The target is a DUF309 domain-containing protein from the Terrabacteria group, with the sequence: MNTELPARQPNNRRTDPASAGDEAARRGPLPAKVLEGIRLFNAREFFEQHEALEEAWLAEPGPVRDLYRGILQIGVGFYHLERQNFRGARNLLSYGMDRLEPFEPACRGVDVRGLRAAALRCRTDLERLGRERITEFDRSLIPRVRLDESVQVAPGQGGSQTSAASANPKG

The starting binder is a 115-residue nanobody (VHH): EVQLVESGGGLVQTGDSLRLSCAASGSGFSDMASAWFRQAPGKQRELVARVSPDGFARYADFAKVRFTISRDTAKQTVYLQMSSLRPEDTAVYYCAVVNLRDGYWGQGTQVTVSS

Structure prediction before any mutation:
């Protein structure tokens, strides 16, 4: 039986609150790969958004990488929900909400508070239903990631490298 | 947790080959994806190659022909075979491993390609 929610995060600890609170870090452009990931999230392409956001997260040395990681985790939560994986959905929504907390209310034009609130509602309703009633989940609750007009695109992002059709994210 | 140590970098000439290694220690390596990134001075870190736990590899366009990512799960090691090296390949190369909860990076290994 798959168990598994290890809690070890030595290199990927949450963003230091002081770093997330730095106004210069909270403003600035999003990489084109992050915008691609958000577009995929909003099209409910949850596996593909994970590939785009993972690449952006691994390429980002600064603390804003956890903004990308948190969005990624919420999207993977919804990927698991669509596959009726109760534990995966609940856990990834929780991890993503926690990862995103330092970036409220907004960061780099992303409405973080709105996303966290919607994820919390989804997790709450999922927990109310339980594993055996997961097919009753109201999928209209699944949010879009909202961007404001201040969003700027970082230069230099071009082609897509996403090609895998069938691979499941493994958690 | 996973700890990563890259090795195999160095100074080479245009046209040479070089094999980078990334040794992982700790638990969890076998269920994680592995990747190599590089960062040249003054540039953003960029993906070179990624391989999923089930062996599906993906490459940046500049790497598709000249580089090969592979791994040996029994030795907990990921490799980057680089061929036909060019001065623009000069960078610090970083190994990373990742799953949906955790990600780890090494400290990097320098590759310098002289003309």
């Amino acid at each position: 039986m798959n168990t598994e929610l290890p809690a070890r995060q030595p290199n990927n600890r949450r963003t230091d609150p002081a770093s997330a609170g730095d106004e210069a870090a909270r403003r600035g452009p999003l990489p084109a790969k992050v915008l691609e990931g958000i577009r995929l999230f909003n099209a409910r392409e949850f596996f593909e958004q994970h590939e785009a956001l993972e690449e952006a997260w691994l390429a980002e040395p600064g603390p804003v990488r956890d903004l990308y990681r948190g969005i990624l985790q919420i999207g993977v939560g919804f990927y698991h929900l669509e596959r009726q994986n109760f534990r995966g959905a609940r856990n990834l929504l929780s991890y993503g909400m926690d990862r995103l907390e330092p970036f409220e209310p907004a960061c780099r034009g992303v409405d973080v508070r709105g996303l966290r609130a919607a994820a919390l509602r989804c997790r709450t309703d999922l927990e109310r239903l339980g594993r055996e009633r997961i097919t009753e989940f109201d999928r209209s609750l699944i949010p879009r990631v909202r961007l404001d007009e201040s969003v700027q695109v970082a230069p230099g992002q071009g082609g897509s490298q996403t090609s895998a059709a069938s691979a499941n994210p493994k958690g | 947790e996973v700890q990563l140590v890259e090795s195999g970098g160095g100074l080479v000439q245009t046209g040479d080959s070089l094999r980078l290694s990334c040794a992982a220690s700790g638990s969890g390596f076998s269920d994680m994806a592995s990747a190599w990134f590089r960062q040249a001075p003054g540039k953003q870190r960029e993906l070179v190659a990624r391989v999923s736990p089930d062996g599906f590899a993906r490459y940046a366009d500049f790497a598709k022909v000249r580089f090969t990512i592979s791994r040996d799960t029994a030795k907990q090691t990921v490799y980057l075979q680089m061929s036909s090296l060019r001065p623009e390949d000069t960078a610090v190369y970083y190994c990373a491993v990742v799953n949906l909860r955790d990600g780890y990076w090494g400290q990097g290994t320098q590759v310098t390609v002289s003309s």

Residues are numbered sequentially along each chain, not by an antibody scheme. The site is largely helical, with acidic target residues E51, E54 and E55 beside a hydrophobic patch of W57, L58 and A59. In the starting design, binder CDR2 residues R50 and R58 form salt bridges with target E54 and E51, respectively. From the binder framework, F37 rests against target L58 and A59, L47 against target E55, and W105 against target L58. In CDR3, V98 meets target E54, W57 and L58, L100 reaches target Q73 and V76, and R101 lies against target Y95.

All structures and outcomes are computed rather than measured, with each effect drawn from a comparison of predicted interfaces. Each trial mutates the baseline, meaning the best binder so far.

Trial 1 changes R to L at position 50, and predicted binding worsens. The baseline arginine pairs with target E54, whereas the variant has no reliable bound pose. Leucine cannot offset a carboxylate, so the lost salt bridge is the likely cause. The binder keeps R50.

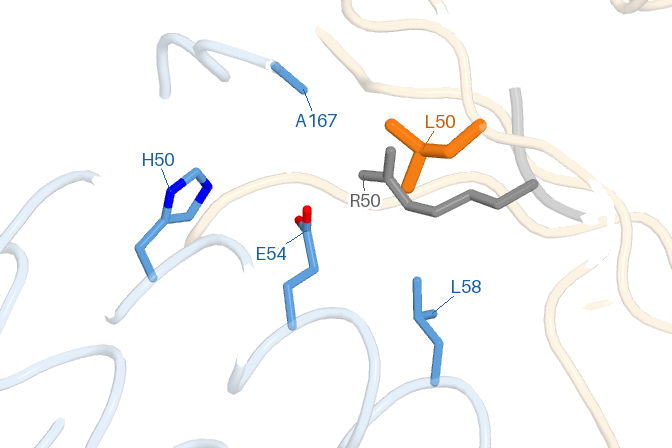
R to L at binder position 50, with the old side chain in gray, the new one in orange, and target H50, E54, L58 and A167 in blue. In every panel, a dashed line is a polar contact in that particular model; the discussion ignores those that don't recur across predictions.

Trial 2 changes G to S at position 103, and its modelled effect is to strengthen binding. This CDR3 glycine only grazes target N11, N12 and W57, while serine settles against W57 as the pose shifts. A small side chain plausibly gives the indole ring more surface to meet, and may also restrain the loop. This variant becomes the baseline.

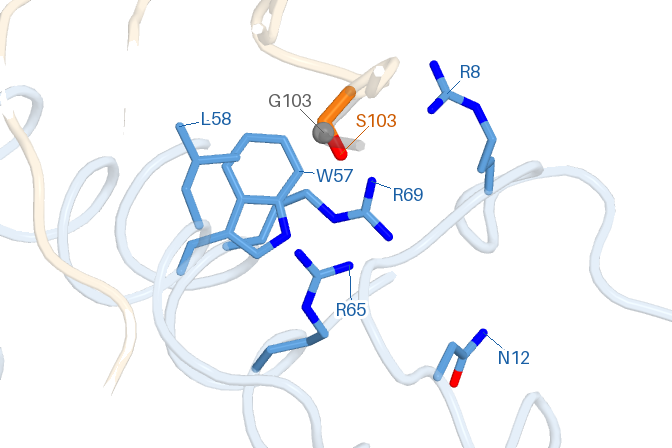
G to S at binder position 103, with target residues including N12, W57, L58 and R69.

Trial 3 changes L to F at position 100, D to R at position 102 and S to Q at position 103. Relative to the baseline, the computed outcome is a large loss. Binder L100 makes a backbone hydrogen bond to target Q73 and touches target V76 and L92, D102 skims target W57 and R69, and S103 rests on W57. The variant cannot be placed with confidence. Larger side chains may crowd the loop, and the new arginine may repel target R69, but these effects are not separable.

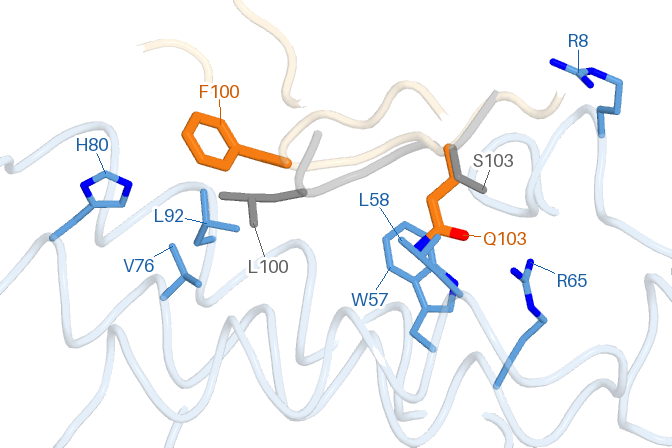
L to F at position 100 and S to Q at position 103, overlaid on the baseline pose near target W57, L58, V76 and L92.

Trial 4 changes D to N at position 102. Were the binder to adopt it, essentially no change in binding would be expected. Although the pose shifts, asparagine has the same marginal contact with target W57 and R69 as aspartate. The negative charge therefore seems to contribute little, despite the nearby arginine. The baseline retains D102.

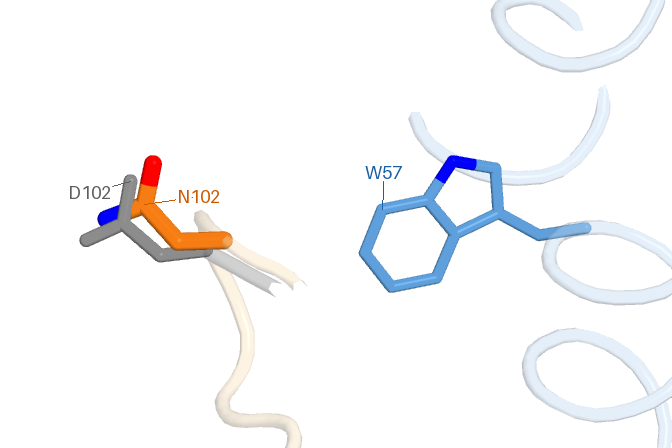
D to N at position 102 beside target W57, with the baseline binder superposed on the new pose.

Trial 5 changes V to A at position 98, D to S at position 102 and S to T at position 103, and predicted binding worsens sharply. In the baseline, V98 contacts target L58 and S103 contacts target W57, with D102 at the margin. No dependable pose emerges for the variant. Alanine may leave a hydrophobic gap, or branched threonine may fit poorly against the tryptophan, but no single mutation can be blamed.

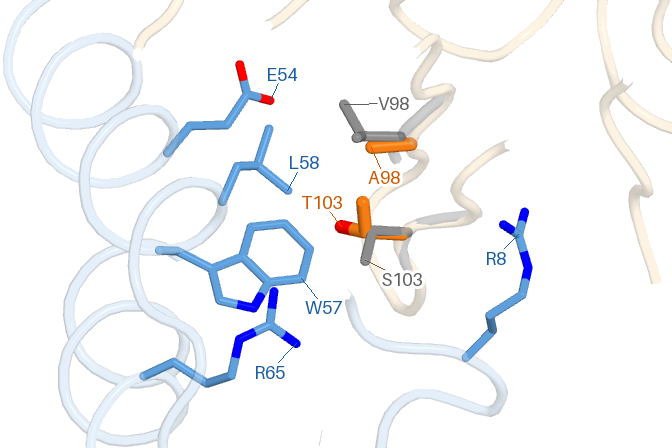
V to A at position 98 and S to T at position 103, overlaid on the baseline pose near target E54, W57 and L58.

Trial 6 changes F to G at position 56 and L to P at position 100. Together they are predicted to strengthen binding. Position 56, in CDR2, has no persistent target contact before or after. In a shifted pose, binder P100 preserves the backbone hydrogen bond to target Q73 and the packing against V76, but gives up target L92. The contacts alone do not explain the gain. Proline may hold CDR3 in a suitable shape, although neither mutation is tested alone. Both enter the baseline.

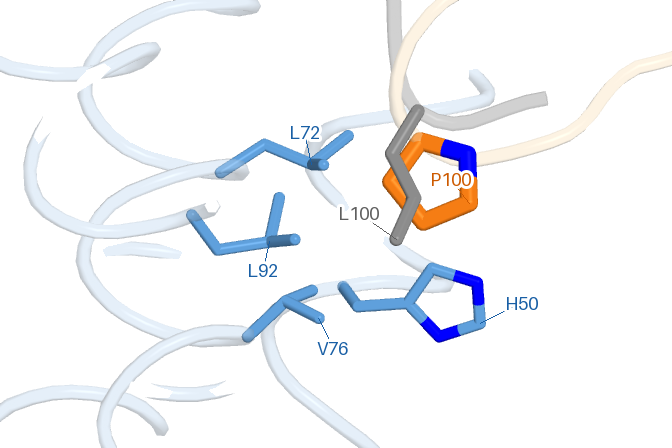
L to P at position 100, with target H50, L72, V76 and L92.

Trial 7 changes M to R at position 32 and S to A at position 52. Against the baseline, the modelled outcome is a large loss. Neither M32 in CDR1 nor S52 in CDR2 steadily touches the target, and the variant's placement is uncertain, so direct contacts offer no explanation.

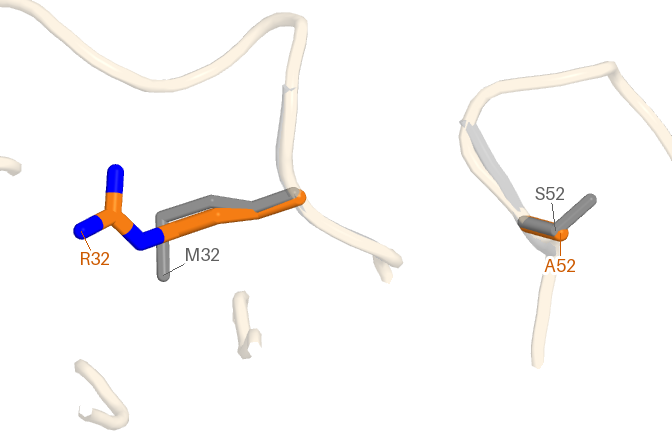
M to R at position 32 and S to A at position 52, overlaid on the baseline pose, with no target residue close enough to draw.

Trial 8 changes only M to R at position 32. Adopting it would bring a large loss of predicted binding. The pose moves, yet arginine, like methionine, makes no lasting target contact. This mutation is thus sufficient for a loss, perhaps because a charged residue disturbs the packing that supports the binder's loops.

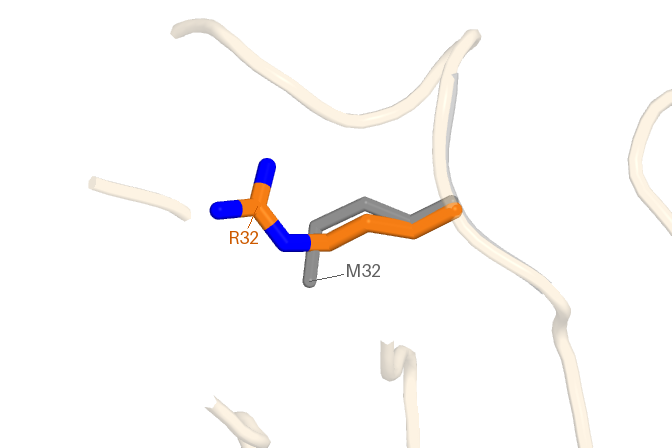
M to R at position 32, with the baseline binder superposed on the new pose and no target residue in range.

Trial 9 changes R to I at position 58 and V to L at position 98, and computed binding falls steeply. In the current baseline, binder R58 forms a salt bridge with target E55 and a hydrogen bond to the backbone of target E51, though it lies near the like-charged target K33. Binder V98 nests among target E54, W57 and L58. The variant has no trustworthy pose. Lost polar bonds, a poor fit for the longer leucine, or both could be responsible.

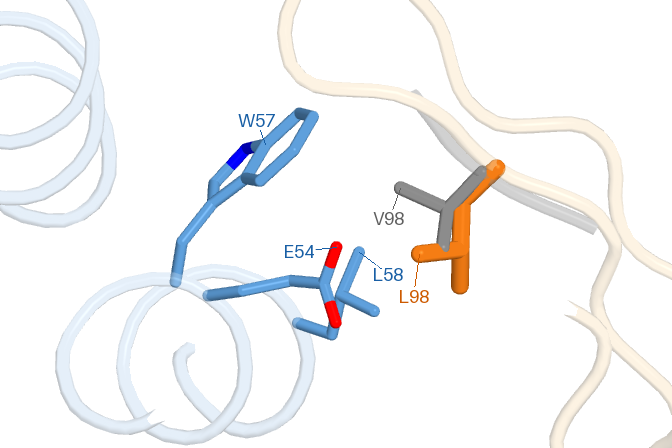
V to L at position 98, overlaid on the baseline pose with target E54, W57 and L58.

Trial 10 changes N to Q at position 99, and the predicted effect is to weaken binding greatly. Binder N99 only brushes target W57, yet one extra methylene leaves the complex without a confident arrangement. So slight a contact does not account for this. Asparagine may instead help to shape CDR3 from within.

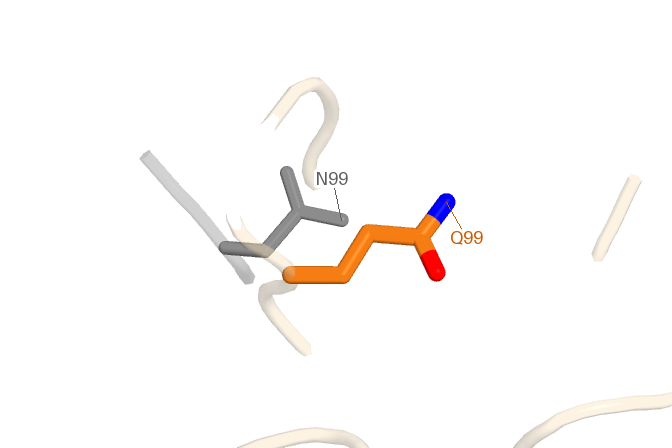
N to Q at position 99, overlaid on the baseline pose, with no target residue near enough to show.

Trial 11 changes R to L at position 58 and D to A at position 102. Compared with the baseline, the computed result is a large loss. The variant cannot be positioned reliably. Leucine cannot reproduce the bonds from binder R58 to target E55 and E51, while D102 has only glancing contacts to lose. The arginine is the likelier cause, though it is not isolated here.

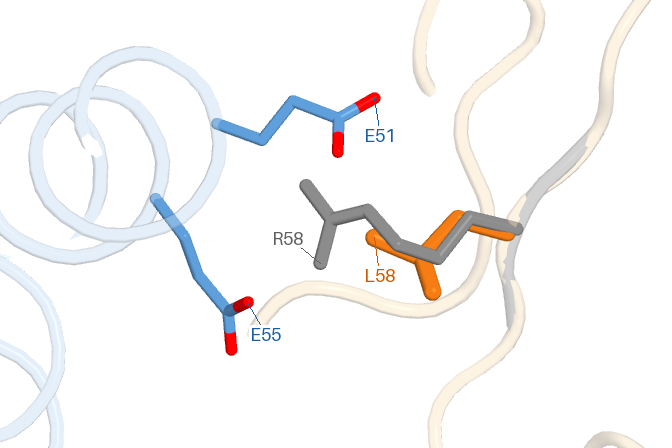
R to L at binder position 58, overlaid on the baseline pose with target E51 and E55.

Trial 12 changes M to R at position 32, S to A at position 52 and A to T at position 57. With all three, the binder would be expected to bind less well. None of these positions holds a steady target contact in either design. The pose shifts and binder R58 gains packing against target E51, but this apparently does not make up for R32, which is unfavorable on its own.

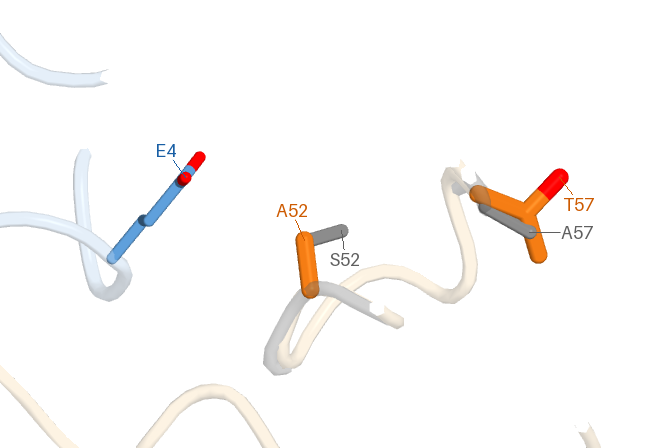
A to T at position 57 and S to A at position 52, with target E4 and the baseline binder superposed on the new pose.

Trial 13 changes only S to A at position 52, and predicted binding holds. Neither side chain engages the target, although the shifted pose gives binder R58 a salt bridge with target E51. The hydroxyl appears dispensable, which again points to R32 as the liability in trial 7. The baseline is unchanged.

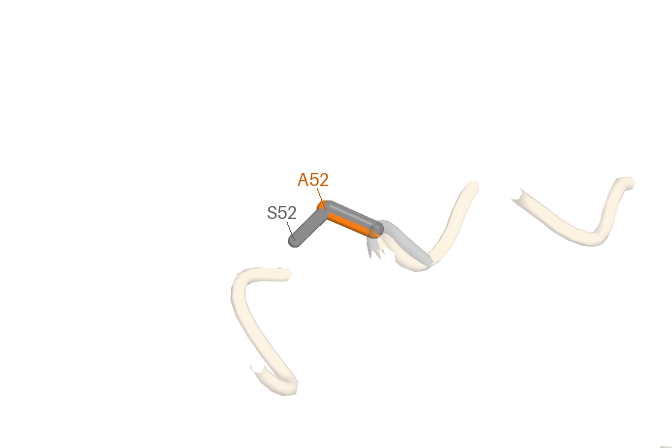
S to A at position 52, with the baseline binder superposed on the new pose and no target residue close enough to appear.

Trial 14 changes S to A at position 52, P to I at position 53 and S to A at position 103. Their modelled effect is to strengthen binding. Positions 52 and 53 remain without steady target contacts. Binder A103 keeps the packing against target W57 and adds a backbone hydrogen bond to target N12. As the pose shifts, binder Y104 meets target N12, binder W105 meets target P10, and binder R45 no longer sits near the like-charged target R65. Engaging the target's N-terminal loop and easing that repulsion could explain the gain, but the credit belongs to the set. All three mutations are carried forward.

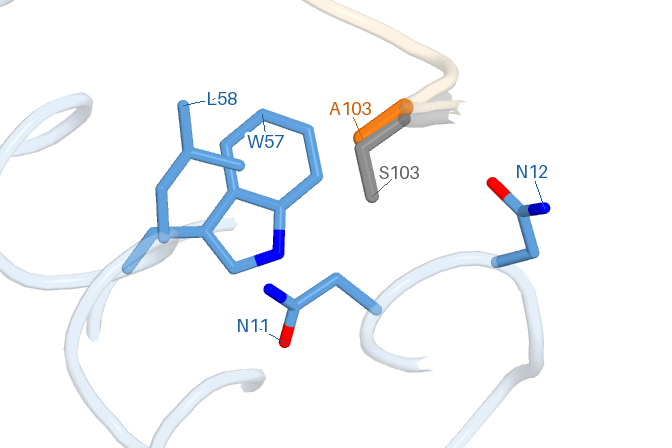
S to A at position 103, with target N11, N12, W57 and L58 and the previous binder superposed on the new pose.

Trial 15 changes R to H at position 101 and Y to E at position 104. Against the new baseline, the predicted outcome is a large loss. Histidine keeps the backbone hydrogen bond to target R69 and the packing against target Y95, and adds contact with target L92, but lacks the arginine's hydrogen bond to Y95. Glutamate loses the tyrosine's contact with target N12, and in the altered pose binder W105 leaves target P10. Either mutation, or both, may drive the loss.

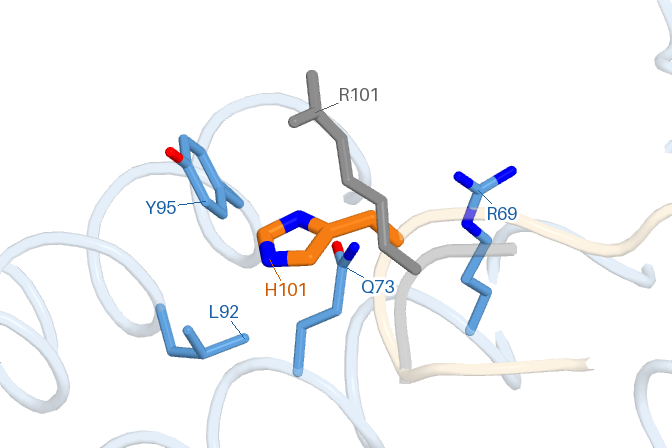
R to H at position 101, with target R69, Q73, L92 and Y95.

Trial 16 changes A to P at position 103 and Y to S at position 104. Were the binder to take these on, much weaker binding would be expected. Both baseline residues engage target N12, with A103 also against target W57, and the variant yields no credible pose. Proline lacks an amide hydrogen and restricts the backbone, so it may disrupt the bond to N12, while serine removes an aromatic surface. Their separate contributions are unknown.

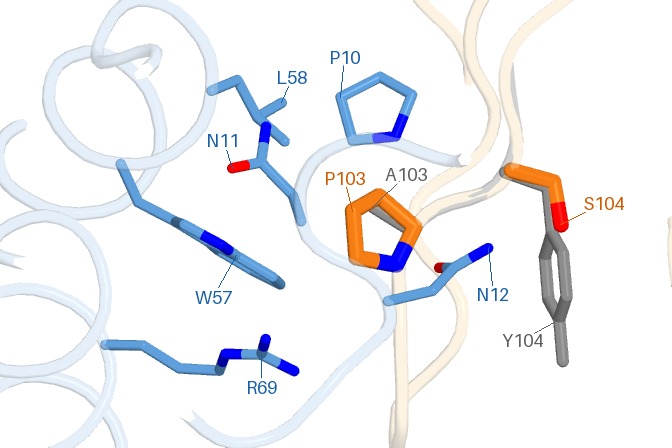
A to P at position 103 and Y to S at position 104, overlaid on the baseline pose near target P10, N11, N12 and W57.

Trial 17 changes V to D at position 98, and modelled binding worsens severely. Valine fits against target E54, W57 and L58, whereas the aspartate variant has no well-defined placement. A carboxylate here would probably be costly to bury against hydrophobic side chains and would be repelled by target E54.

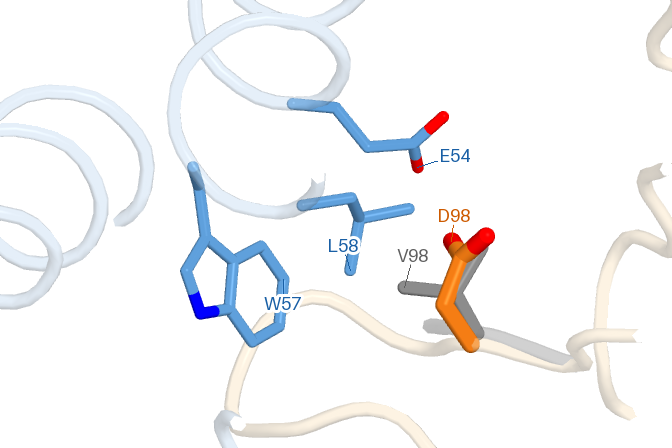
V to D at position 98, overlaid on the baseline pose with target E54, W57 and L58.

The best design overall comes from trial 14. It has a confidently modelled interface and is predicted to bind far better than the start, from which it differs by A52, I53, G56, P100 and A103. Its sequence is: EVQLVESGGGLVQTGDSLRLSCAASGSGFSDMASAWFRQAPGKQRELVARVAIDGGARYADFAKVRFTISRDTAKQTVYLQMSSLRPEDTAVYYCAVVNPRDAYWGQGTQVTVSS

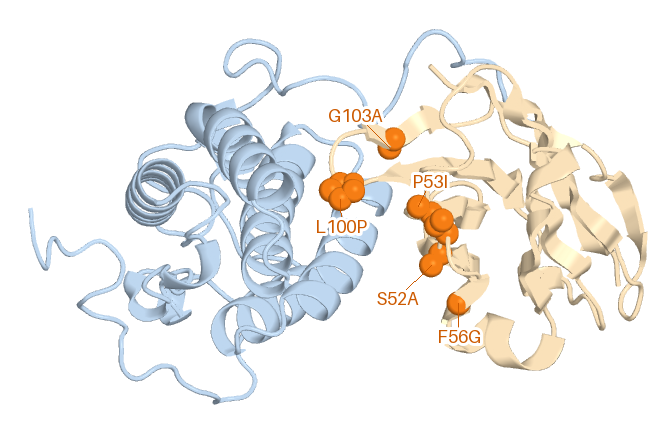
The final complex, with the target in pale blue, the binder in pale orange, and side chains that differ from the start as orange spheres.

The predictions favor a binder that meets the target's acidic residues with positive charge and covers the adjacent hydrophobic patch. Binder R50 and R58 pair with target E54 and E55, while F37, V98 and W105 gather around target L58, with a compact nonpolar valine preferred at position 98. Along CDR3, the favored design has P100 against target Q73 and V76, and R101 hydrogen bonded to target R69 and Y95. It places a small side chain, alanine, at position 103 against target W57, followed by aromatic Y104 and W105 reaching target N12 and P10. Alanine at binder position 52 and asparagine at position 102 are tolerated.

The predictions disfavor leucine in place of binder R50, an acid at position 98, glutamine at position 99 and arginine at position 32, the last two despite little or no target contact. On the less direct evidence of combined mutations, they also argue against aliphatic replacements for binder R58, larger residues or proline at position 103, and loss of the aromatic ring at position 104.